Client: The target is an RNA polymerase sigma-70 region 4 domain-containing protein from Ligilactobacillus agilis, possibly one domain of it. The binder is a nanobody, and each chain is numbered sequentially from its first residue.

Target sequence: MSKFEENKRFLLGYRKIMDKIERLEEKLKVLTDRYELKAQAYSDEPKGGRPATLEDMVIQKEKLESRIAAYYSKSRAIRDKFEKAAEKMDNQTEARILDYYFFEGMTLEQIADELGYTVRHVSRLYHHGLSVIDL

Starting nanobody sequence: QVQLQESGGGLVQPGGSLRLSCAASGSVDGISHTGWYRQPPGKQREWVATITVASLKLYADSVKGRFAISRDNAKNTVYLQMNDLKPEDTAVYYCNARVGYRQSWGQGTQVTVSS

Backbone model:
Amino acid sequence: MSKFEENKRFLLGYRKIMDKIERLEEKLKVLTDRYELKAQAYSDEPKGGRPATLEDMVIQKEKLESRIAAYYSKSRAIRDKFEKAAEKMDNQTEARILDYYFFEGMTLEQIADELGYTVRHVSRLYHHGLSVIDL
Amino acid sequence: QVQLQESGGGLVQPGGSLRLSCAASGSVDGISHTGWYRQPPGKQREWVATITVASLKLYADSVKGRFAISRDNAKNTVYLQMNDLKPEDTAVYYCNARVGYRQSWGQGTQVTVSS
């Protein structure tokens, strides 16, 4: 695999992790809503110990929270590695294009409009930047 | 597009407290998470805390138990309560919000912890 392809795969990993976080956040919201409804229904009943199902939900919620936290940490590690490598690039415009593309989610057309370049010129800088960045 | 404005920085003695605010305006409905970063003098910017759309609160180890992040959705504002401040907490504190893959940053607020 070329340096271009390795670097692109690594930086696309940030997007994949953020997509996974989004799905896990949706699951956490659903689980949290179910827990709150069930806990309220339980508290409206006569005295007794907490049901085993509420305890299982707390355990599952905590496991999901830990997974989400781990993915956030992984996403920050990718961003930090990029920032260190980008500071060392000879062409800082290439570094900005890579930042916009992989971390700001801009298309090459949007980047061209932002920087006042043609899409073709931005595409060349994008490809060269990925070929030379030392991740 | 989201615009972020930090406030609440200042000079405080060790052991003191400050509350930072990050007010968001513009297209705020799409924010997936909001967080705080800081840049100490002569060091790289580092992550401090994040609050997610599901209200999960995440902290860097160096601030756990001392800092608390919270959100007021009615005001579109995220807070960082900083207690038991230490000289090593001295930094410019930046608010960050994420919409999709895009990030918005505030201009920063200076926090100085010195006797």

Consultant: All structures and binding outcomes discussed here are computed, not measured. "The template" means the best design so far, which at first is the starting nanobody.

Client: The first variant puts lysine in place of Val53, in CDR2. Is it predicted to bind the target worse than the template?

Consultant: No, it is predicted to bind better, so Lys53 is carried forward. Val53 rests against the target's Glu25. Lys53 instead makes a hydrogen bond to Glu25 through its backbone. A plausible reason for the gain is charge: a positive side chain suits the neighbourhood of an acidic residue better than a greasy one, although no salt bridge is modelled.

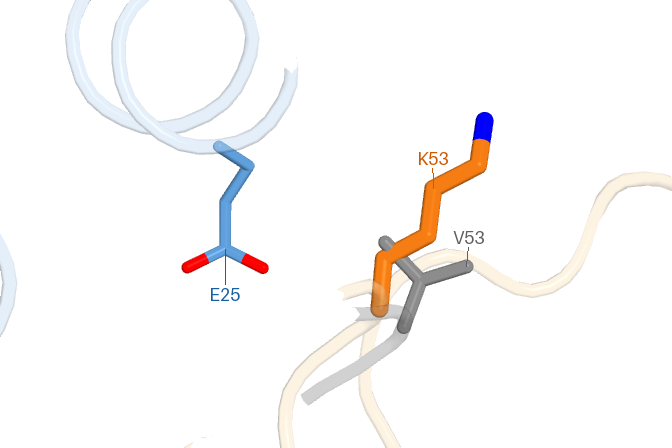
Lysine in place of Val53, with the target's Glu25; the old side chain is gray, the new one orange and the target blue. Here and below, any dashes link polar atoms that lie close in one sampled model; the description keeps to bonds found in a majority of the models.

Client: Next, phenylalanine in place of Leu58, also in CDR2. Which is predicted to bind more tightly, this variant or the template?

Consultant: The template, by a wide margin, so Leu58 stays. Both side chains lie against the target's Ala69 and Tyr72, so the local contacts do not explain the drop. Elsewhere, the binder's Gln103 and Trp105 change their hydrogen bonds around the target's Phe103 and Glu104, but whether that matters is unclear.

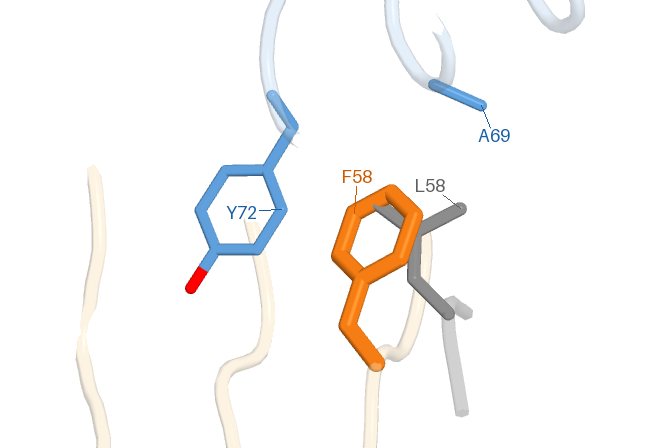
Phenylalanine in place of Leu58, with the target's Ala69 and Tyr72.

Client: What about glycine in place of Leu58? Does predicted binding survive intact?

Consultant: No, it is predicted to weaken greatly, and the template is unchanged. Leu58 covers the target's Ala69 and Tyr72, whereas the glycine variant has no reliable modelled placement on the target. Glycine has no side chain to fill that greasy contact, which probably contributes.

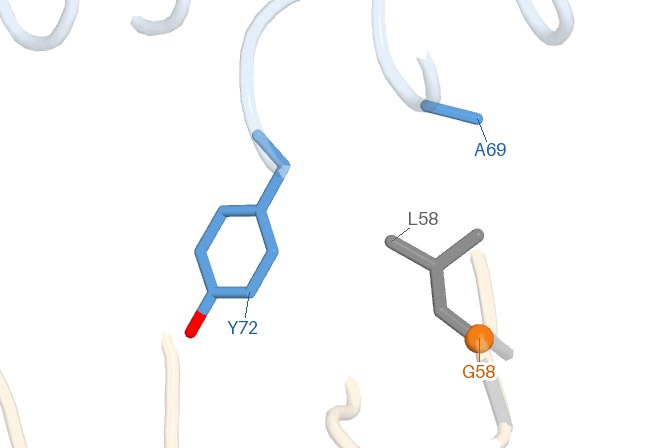
Glycine in place of Leu58, laid onto the earlier design's pose, with the target's Ala69 and Tyr72.

Client: Now three substitutions together: methionine in place of His33 in CDR1, phenylalanine in place of Leu58, and histidine in place of Tyr101 in CDR3. Is this variant predicted to be worse than the template?

Consultant: No, it is predicted to be better, and all three substitutions are carried forward. His33 touches only the target's Tyr72, while Met33 also reaches Met18 and Ile21. Phe58 keeps Leu58's contacts with Ala69 and Tyr72. His101 keeps Tyr101's hydrogen bond to Asp19 and its contact with Arg15, and adds a backbone-to-backbone hydrogen bond with Gly105. The binder's Trp47 now also engages Tyr72. The wider greasy contact of Met33 may help, but the three effects cannot be separated. Phenylalanine alone fares badly on the earlier template, so its value seems to depend on its surroundings.

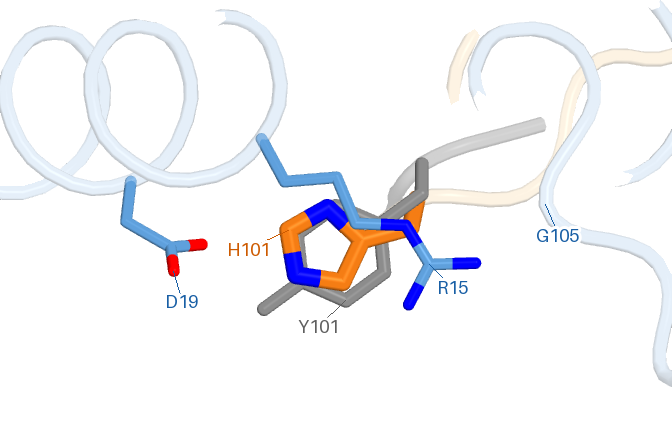
Histidine in place of Tyr101, with the target's Arg15, Asp19 and Gly105.

Client: Then threonine in place of Ser32, in CDR1. Which is predicted to bind more tightly, the variant or the template?

Consultant: Neither; they look equivalent in the predictions, and Ser32 stays. Ser32 only grazes the target's Glu22, and Thr32 sits more firmly against it. Threonine is just one methyl group larger and equally uncharged, so a small effect is unsurprising.

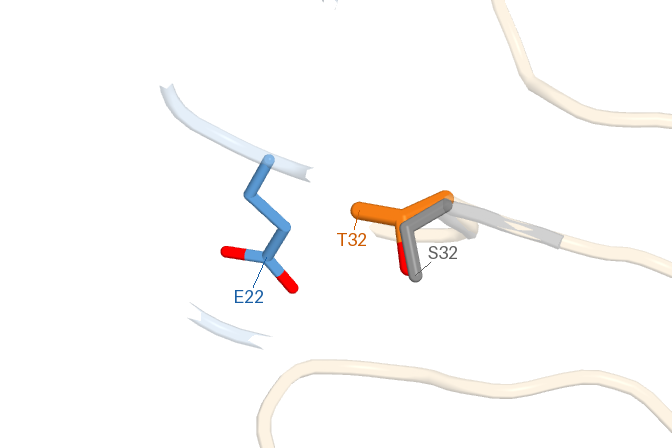
Threonine in place of Ser32, with the target's Glu22.

Client: Suppose threonine in place of Ser32 is combined with leucine in place of Ala54, in CDR2, and arginine in place of Gln103, in CDR3. Does predicted binding survive intact?

Consultant: Yes, and it is predicted to improve, so all three substitutions are carried forward. Thr32 again touches Glu22. Leu54 keeps Ala54's backbone hydrogen bond to Glu25 and its contact with Leu28, and spreads onto Glu25 and Lys29. Arg103 keeps the backbone pairing with the target's Glu104 and adds a salt bridge to it, giving up Gln103's side-chain hydrogen bond to the backbone of Phe103. Since threonine alone looks neutral, the gain more likely comes from Leu54, Arg103 or both, through added greasy contact and opposite charge.

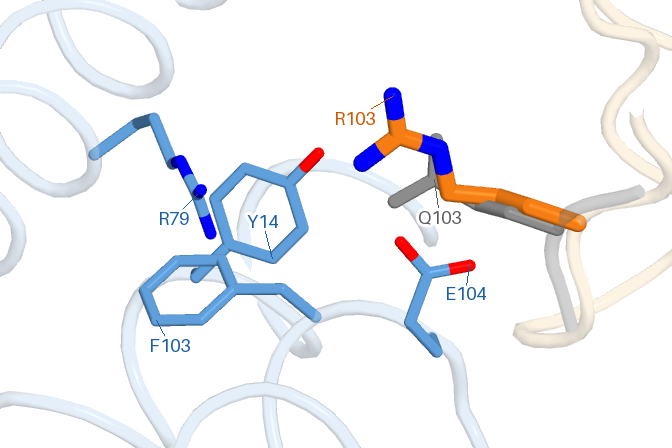
Arginine in place of Gln103, with the target's Tyr14, Arg79, Phe103 and Glu104.

Client: The next variant changes three CDR2 positions: valine in place of Lys53, alanine in place of Leu54, and leucine in place of Phe58. Is it predicted to be worse than the template?

Consultant: Yes, it is predicted to be far worse, and the template stands. Val53 loses the backbone hydrogen bond to Glu25, Ala54 no longer reaches Glu25 or Lys29 with its side chain, and Leu58 touches Tyr72 but not Ala69. Trp47 also loses its contacts with Tyr72. Less greasy surface and a lost positive charge fit the result, without showing which substitution costs most.

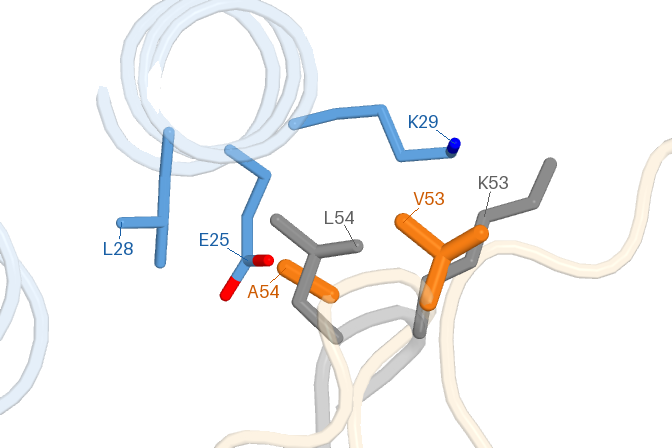
Alanine in place of Leu54 and valine in place of Lys53, with the target's Glu25, Leu28 and Lys29.

Client: Consider tyrosine in place of Met33, glutamine in place of Leu54, and leucine in place of Arg98, in CDR3. Which is predicted to bind more tightly, this variant or the template?

Consultant: The template does, so none of the three is kept. Tyr33 still meets Met18 and Ile21 but not Tyr72. Gln54 preserves all of Leu54's listed contacts. Arg98 makes a hydrogen bond to the target's Tyr14 and lies against Met18; Leu98 only brushes Met18. Leucine cannot make a side-chain hydrogen bond, so that loss probably contributes, though the substitutions are not tested separately.

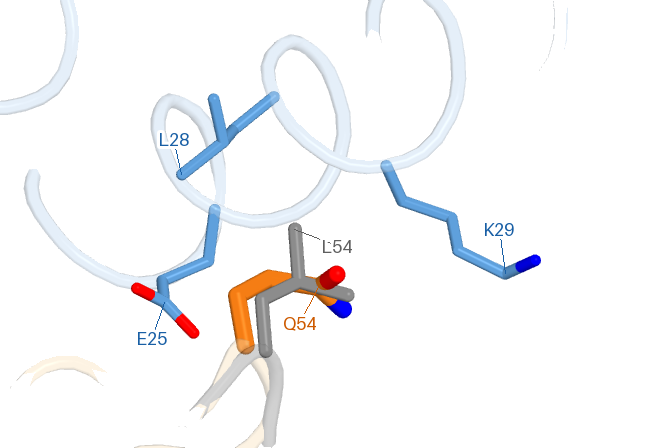
Glutamine in place of Leu54, with the target's Glu25, Leu28 and Lys29.

Client: Now proline in place of Thr50, in CDR2, histidine in place of Lys53, and glycine in place of Arg103. Does predicted binding survive intact?

Consultant: No, it is predicted to weaken severely, and the template remains. Thr50 makes a hydrogen bond to the target's Tyr72, Lys53 bonds to Glu25 through its backbone, and Arg103 forms a salt bridge with Glu104. The variant has no dependable pose, so its new contacts cannot be read. Glycine certainly removes the charge that pairs with Glu104, but the share of each substitution is unknown.

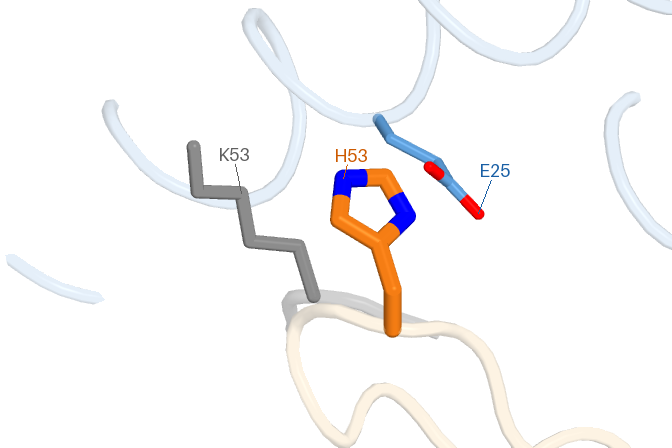
Histidine in place of Lys53, with the target's Glu25.

Client: Next come lysine in place of Thr32, lysine in place of Leu56, in CDR2, and tryptophan in place of Phe58. Is this variant predicted to be worse than the template?

Consultant: Yes, it is predicted to be worse, and the template is kept. The binder also adopts a different pose. Leu56 leaves the target's Glu65 and Ile68, and Lys56 lies near Asp99 instead. Trp58 moves from Ala69 and Tyr72 to Ala95, Arg96 and Asp99, with a hydrogen bond to Asp99. Lys32 loses Glu22 and has only slight contact with Glu104 and Gln110. The bulk of tryptophan may not suit the original site, but the shift cannot be pinned on one substitution.

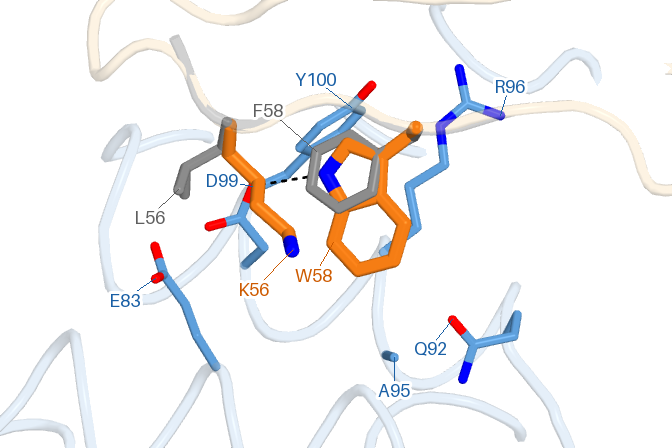
Tryptophan in place of Phe58 and lysine in place of Leu56, with the old binder laid onto the new pose and the target's Glu83, Gln92, Ala95, Arg96, Asp99 and Tyr100.

Client: How about lysine in place of Leu56, aspartate in place of His101, and asparagine in place of Arg103? Which is predicted to bind more tightly, this variant or the template?

Consultant: The template, by a large margin, so it stays as it is. There, Leu56 meets Glu65 and Ile68, His101 makes a hydrogen bond to the target's Asp19, and Arg103 pairs with Glu104. The variant yields no trustworthy pose. Aspartate would bring a negative charge towards Asp19, and asparagine lacks the positive charge that suits Glu104; both probably hurt.

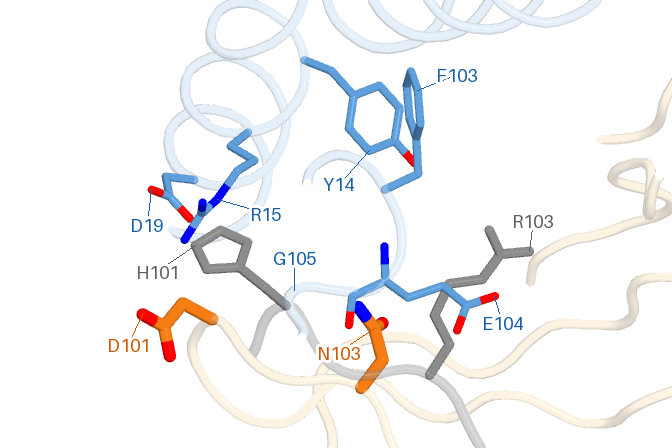
Aspartate in place of His101 and asparagine in place of Arg103, with the target's Tyr14, Arg15, Asp19, Phe103, Glu104 and Gly105.

Client: Take a single substitution, valine in place of Met33. Does predicted binding survive intact?

Consultant: No, it is predicted to weaken greatly, and Met33 stays. Met33 spans the target's Met18, Ile21 and Tyr72, while Val33 reaches only Tyr72. Trp47 and Thr50 also lose their hydrogen bonds to Tyr72. Valine is greasy but shorter, so reach, and not just greasiness, seems to matter here.

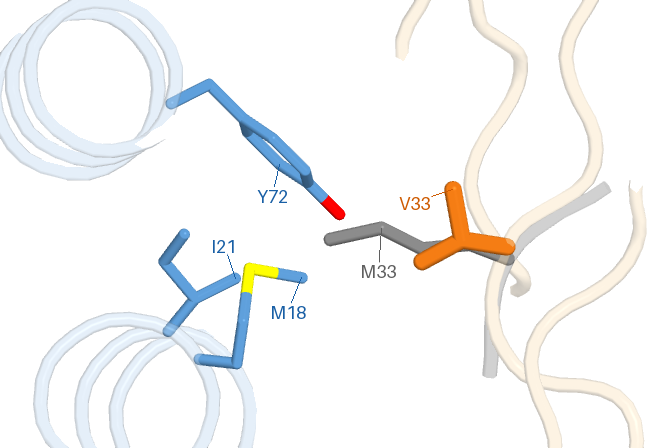
Valine in place of Met33, with the target's Met18, Ile21 and Tyr72.

Client: Then tyrosine in place of Phe58, lysine in place of Arg98, and lysine in place of Arg102, in CDR3. Is this variant predicted to be worse than the template?

Consultant: Yes, far worse by prediction, and the template holds. The pose changes again. Tyr58 leaves Ala69 and Tyr72 for Ala95, Arg96 and Asp99. Lys98 trades the hydrogen bond to Tyr14 for a salt bridge with Glu104. Arg102 touches the target's Gly105 and Met106 and makes a hydrogen bond to Gln110, but Lys102 has no lasting contact. Keeping the positive charge at 98 and 102 is evidently not enough in this combination. Which substitution moves the binder is unresolved.

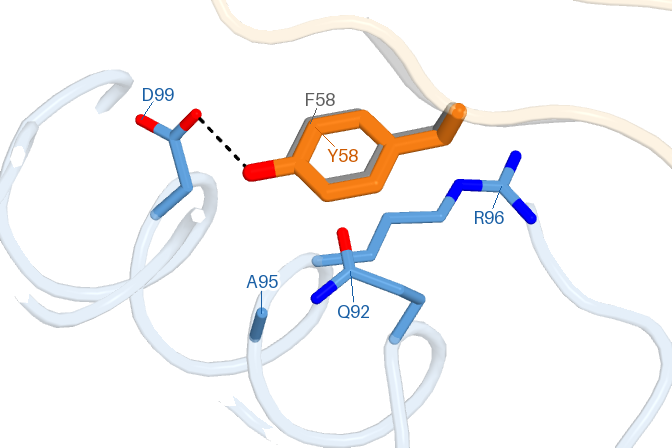
Tyrosine in place of Phe58, with the old binder laid onto the new pose and the target's Gln92, Ala95, Arg96 and Asp99.

Client: Now alanine in place of Leu54, leucine in place of Phe58, and glutamine in place of Arg103. Which is predicted to bind more tightly, this variant or the template?

Consultant: The template, again by a wide margin, and nothing is carried forward. Ala54 keeps the backbone hydrogen bond to Glu25 and touches Leu28, but loses side-chain contact with Glu25 and Lys29. Leu58 still covers Ala69 and Tyr72. Gln103 stays beside Glu104 without the salt bridge. A smaller side chain at 54 and a missing charge at 103 are likely contributors, in unknown proportion.

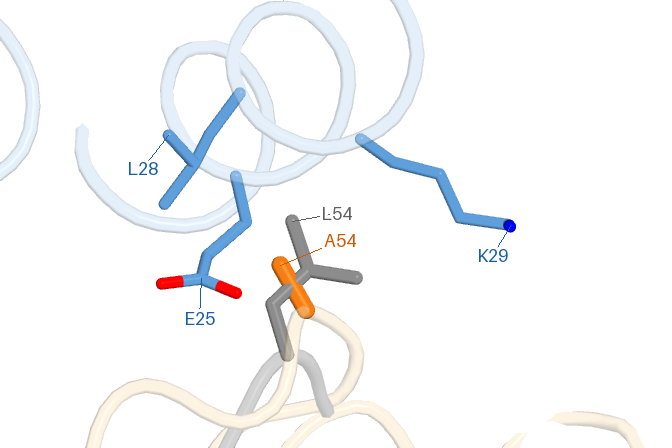
Alanine in place of Leu54, with the target's Glu25, Leu28 and Lys29.

Client: What of isoleucine in place of Lys53, leucine in place of Phe58, and glutamine in place of Arg103? Does predicted binding survive intact?

Consultant: No, it is predicted to weaken severely, and the template is unchanged. Ile53 has no stable contact with the target, so the backbone hydrogen bond to Glu25 is gone. Leu58 keeps Phe58's contacts. Gln103 makes hydrogen bonds to Tyr14 and the backbone of Phe103, but not the salt bridge with Glu104. New framework contacts from Gln44 and Arg45 do not rescue the prediction. Losing positive charge beside both Glu25 and Glu104 is a reasonable explanation.

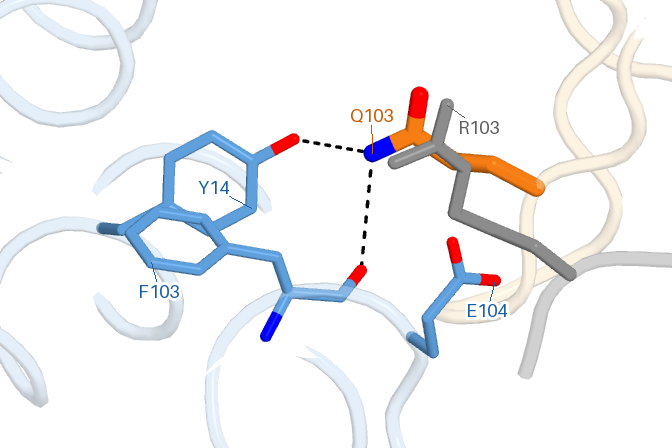
Glutamine in place of Arg103, with the target's Tyr14, Phe103 and Glu104.

Client: Try glutamine in place of Phe58 by itself. Is this variant predicted to be worse than the template?

Consultant: Yes, it is predicted to be far worse, and Phe58 stays. Phe58 lies against Ala69 and Tyr72, but with Gln58 the model finds no convincing placement. A polar side chain is probably a poor replacement for an aromatic one in this greasy contact.

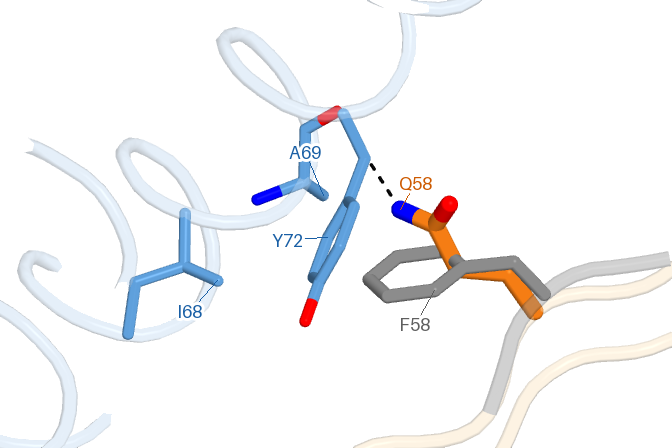
Glutamine in place of Phe58, with the target's Ile68, Ala69 and Tyr72.

Client: Next, asparagine in place of Thr52, in CDR2, alanine in place of Leu56, and glycine in place of Arg102. Which is predicted to bind more tightly, this variant or the template?

Consultant: The template, very clearly, so all three originals remain. Thr52 makes a hydrogen bond to Glu25, Leu56 covers Glu65 and Ile68, and Arg102 reaches Gly105, Met106 and Gln110. The variant has no reliable pose. Alanine and glycine remove much of the side chain at two contact points, which probably matters, but no single substitution can be blamed.

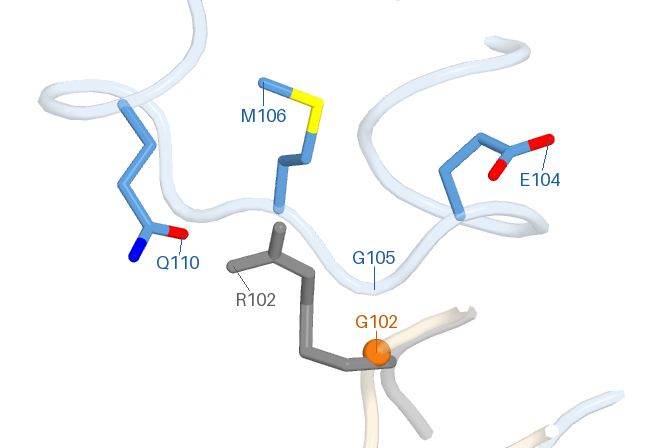
Glycine in place of Arg102, laid onto the earlier design's pose, with the target's Glu104, Gly105, Met106 and Gln110.

Client: And glycine in place of Met33? Does predicted binding survive intact?

Consultant: No, it is predicted to weaken greatly, and Met33 is retained. Its contacts with Met18, Ile21 and Tyr72 have no counterpart in the variant, which lacks a credible pose. Removing the whole side chain likely leaves this greasy patch uncovered.

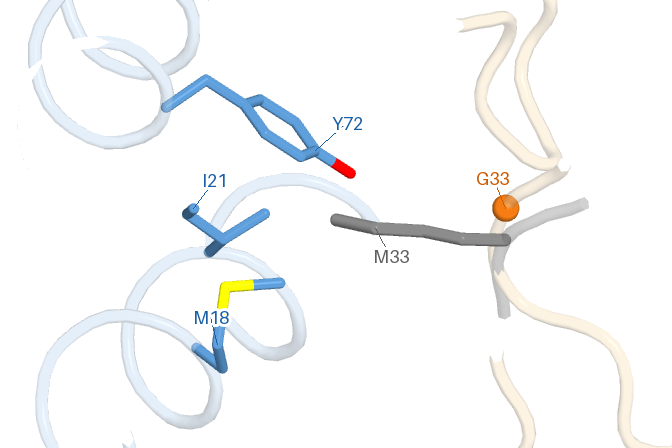
Glycine in place of Met33, with the target's Met18, Ile21 and Tyr72.

Client: Which design is the overall best?

Consultant: It is the template from the variant that adds Thr32, Leu54 and Arg103. It also carries Lys53, Met33, Phe58 and His101, and is predicted to bind far better than the starting nanobody.

Final nanobody sequence: QVQLQESGGGLVQPGGSLRLSCAASGSVDGITMTGWYRQPPGKQREWVATITKLSLKFYADSVKGRFAISRDNAKNTVYLQMNDLKPEDTAVYYCNARVGHRRSWGQGTQVTVSS

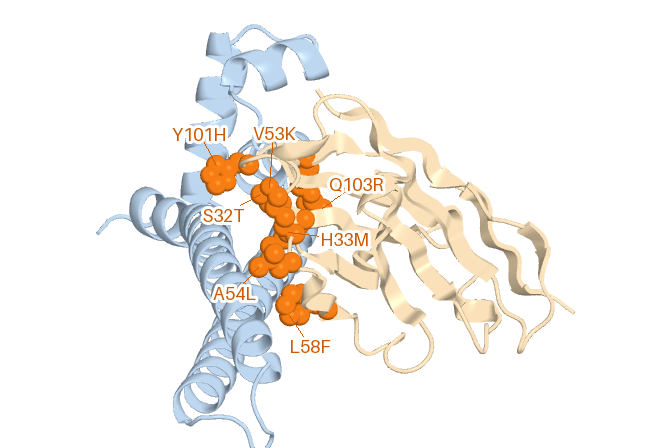
The whole final complex, with the target in pale blue, the binder in pale orange and the side chains that differ from the start as orange spheres.

Client: What does this target want from a binder?

Consultant: The predictions favor greasy side chains of the right size over the target's helices. At 33, methionine spans Met18, Ile21 and Tyr72; valine and glycine each fail alone, and tyrosine does no better in combination. At 58, phenylalanine suits the final design against Ala69 and Tyr72, but it is context-dependent, since it fails alone on an earlier template. Glutamine there fails alone, while leucine, tyrosine and tryptophan appear only in losing combinations on the later templates. Leucine is favored at 54 and 56, though its smaller or polar replacements are never tested alone.

The acidic spots favor positive charge: lysine at 53 near Glu25, which helps on its own, and arginine at 103 beside Glu104, where glutamine, asparagine and glycine occur only in losing combinations. Arg98 and Arg102 serve Tyr14 and the Gly105 to Gln110 stretch, and even lysine is a doubtful substitute. Thr50 and Thr52 supply hydrogen bonds to Tyr72 and Glu25, and histidine at 101 suits Asp19, where aspartate is best avoided. Position 32 is tolerant, at least between serine and threonine.

Above all, the predictions advise against emptying the contacts at 33 and 58, or putting a polar side chain at 58. The other cautions are weaker, because they rest on substitutions made together.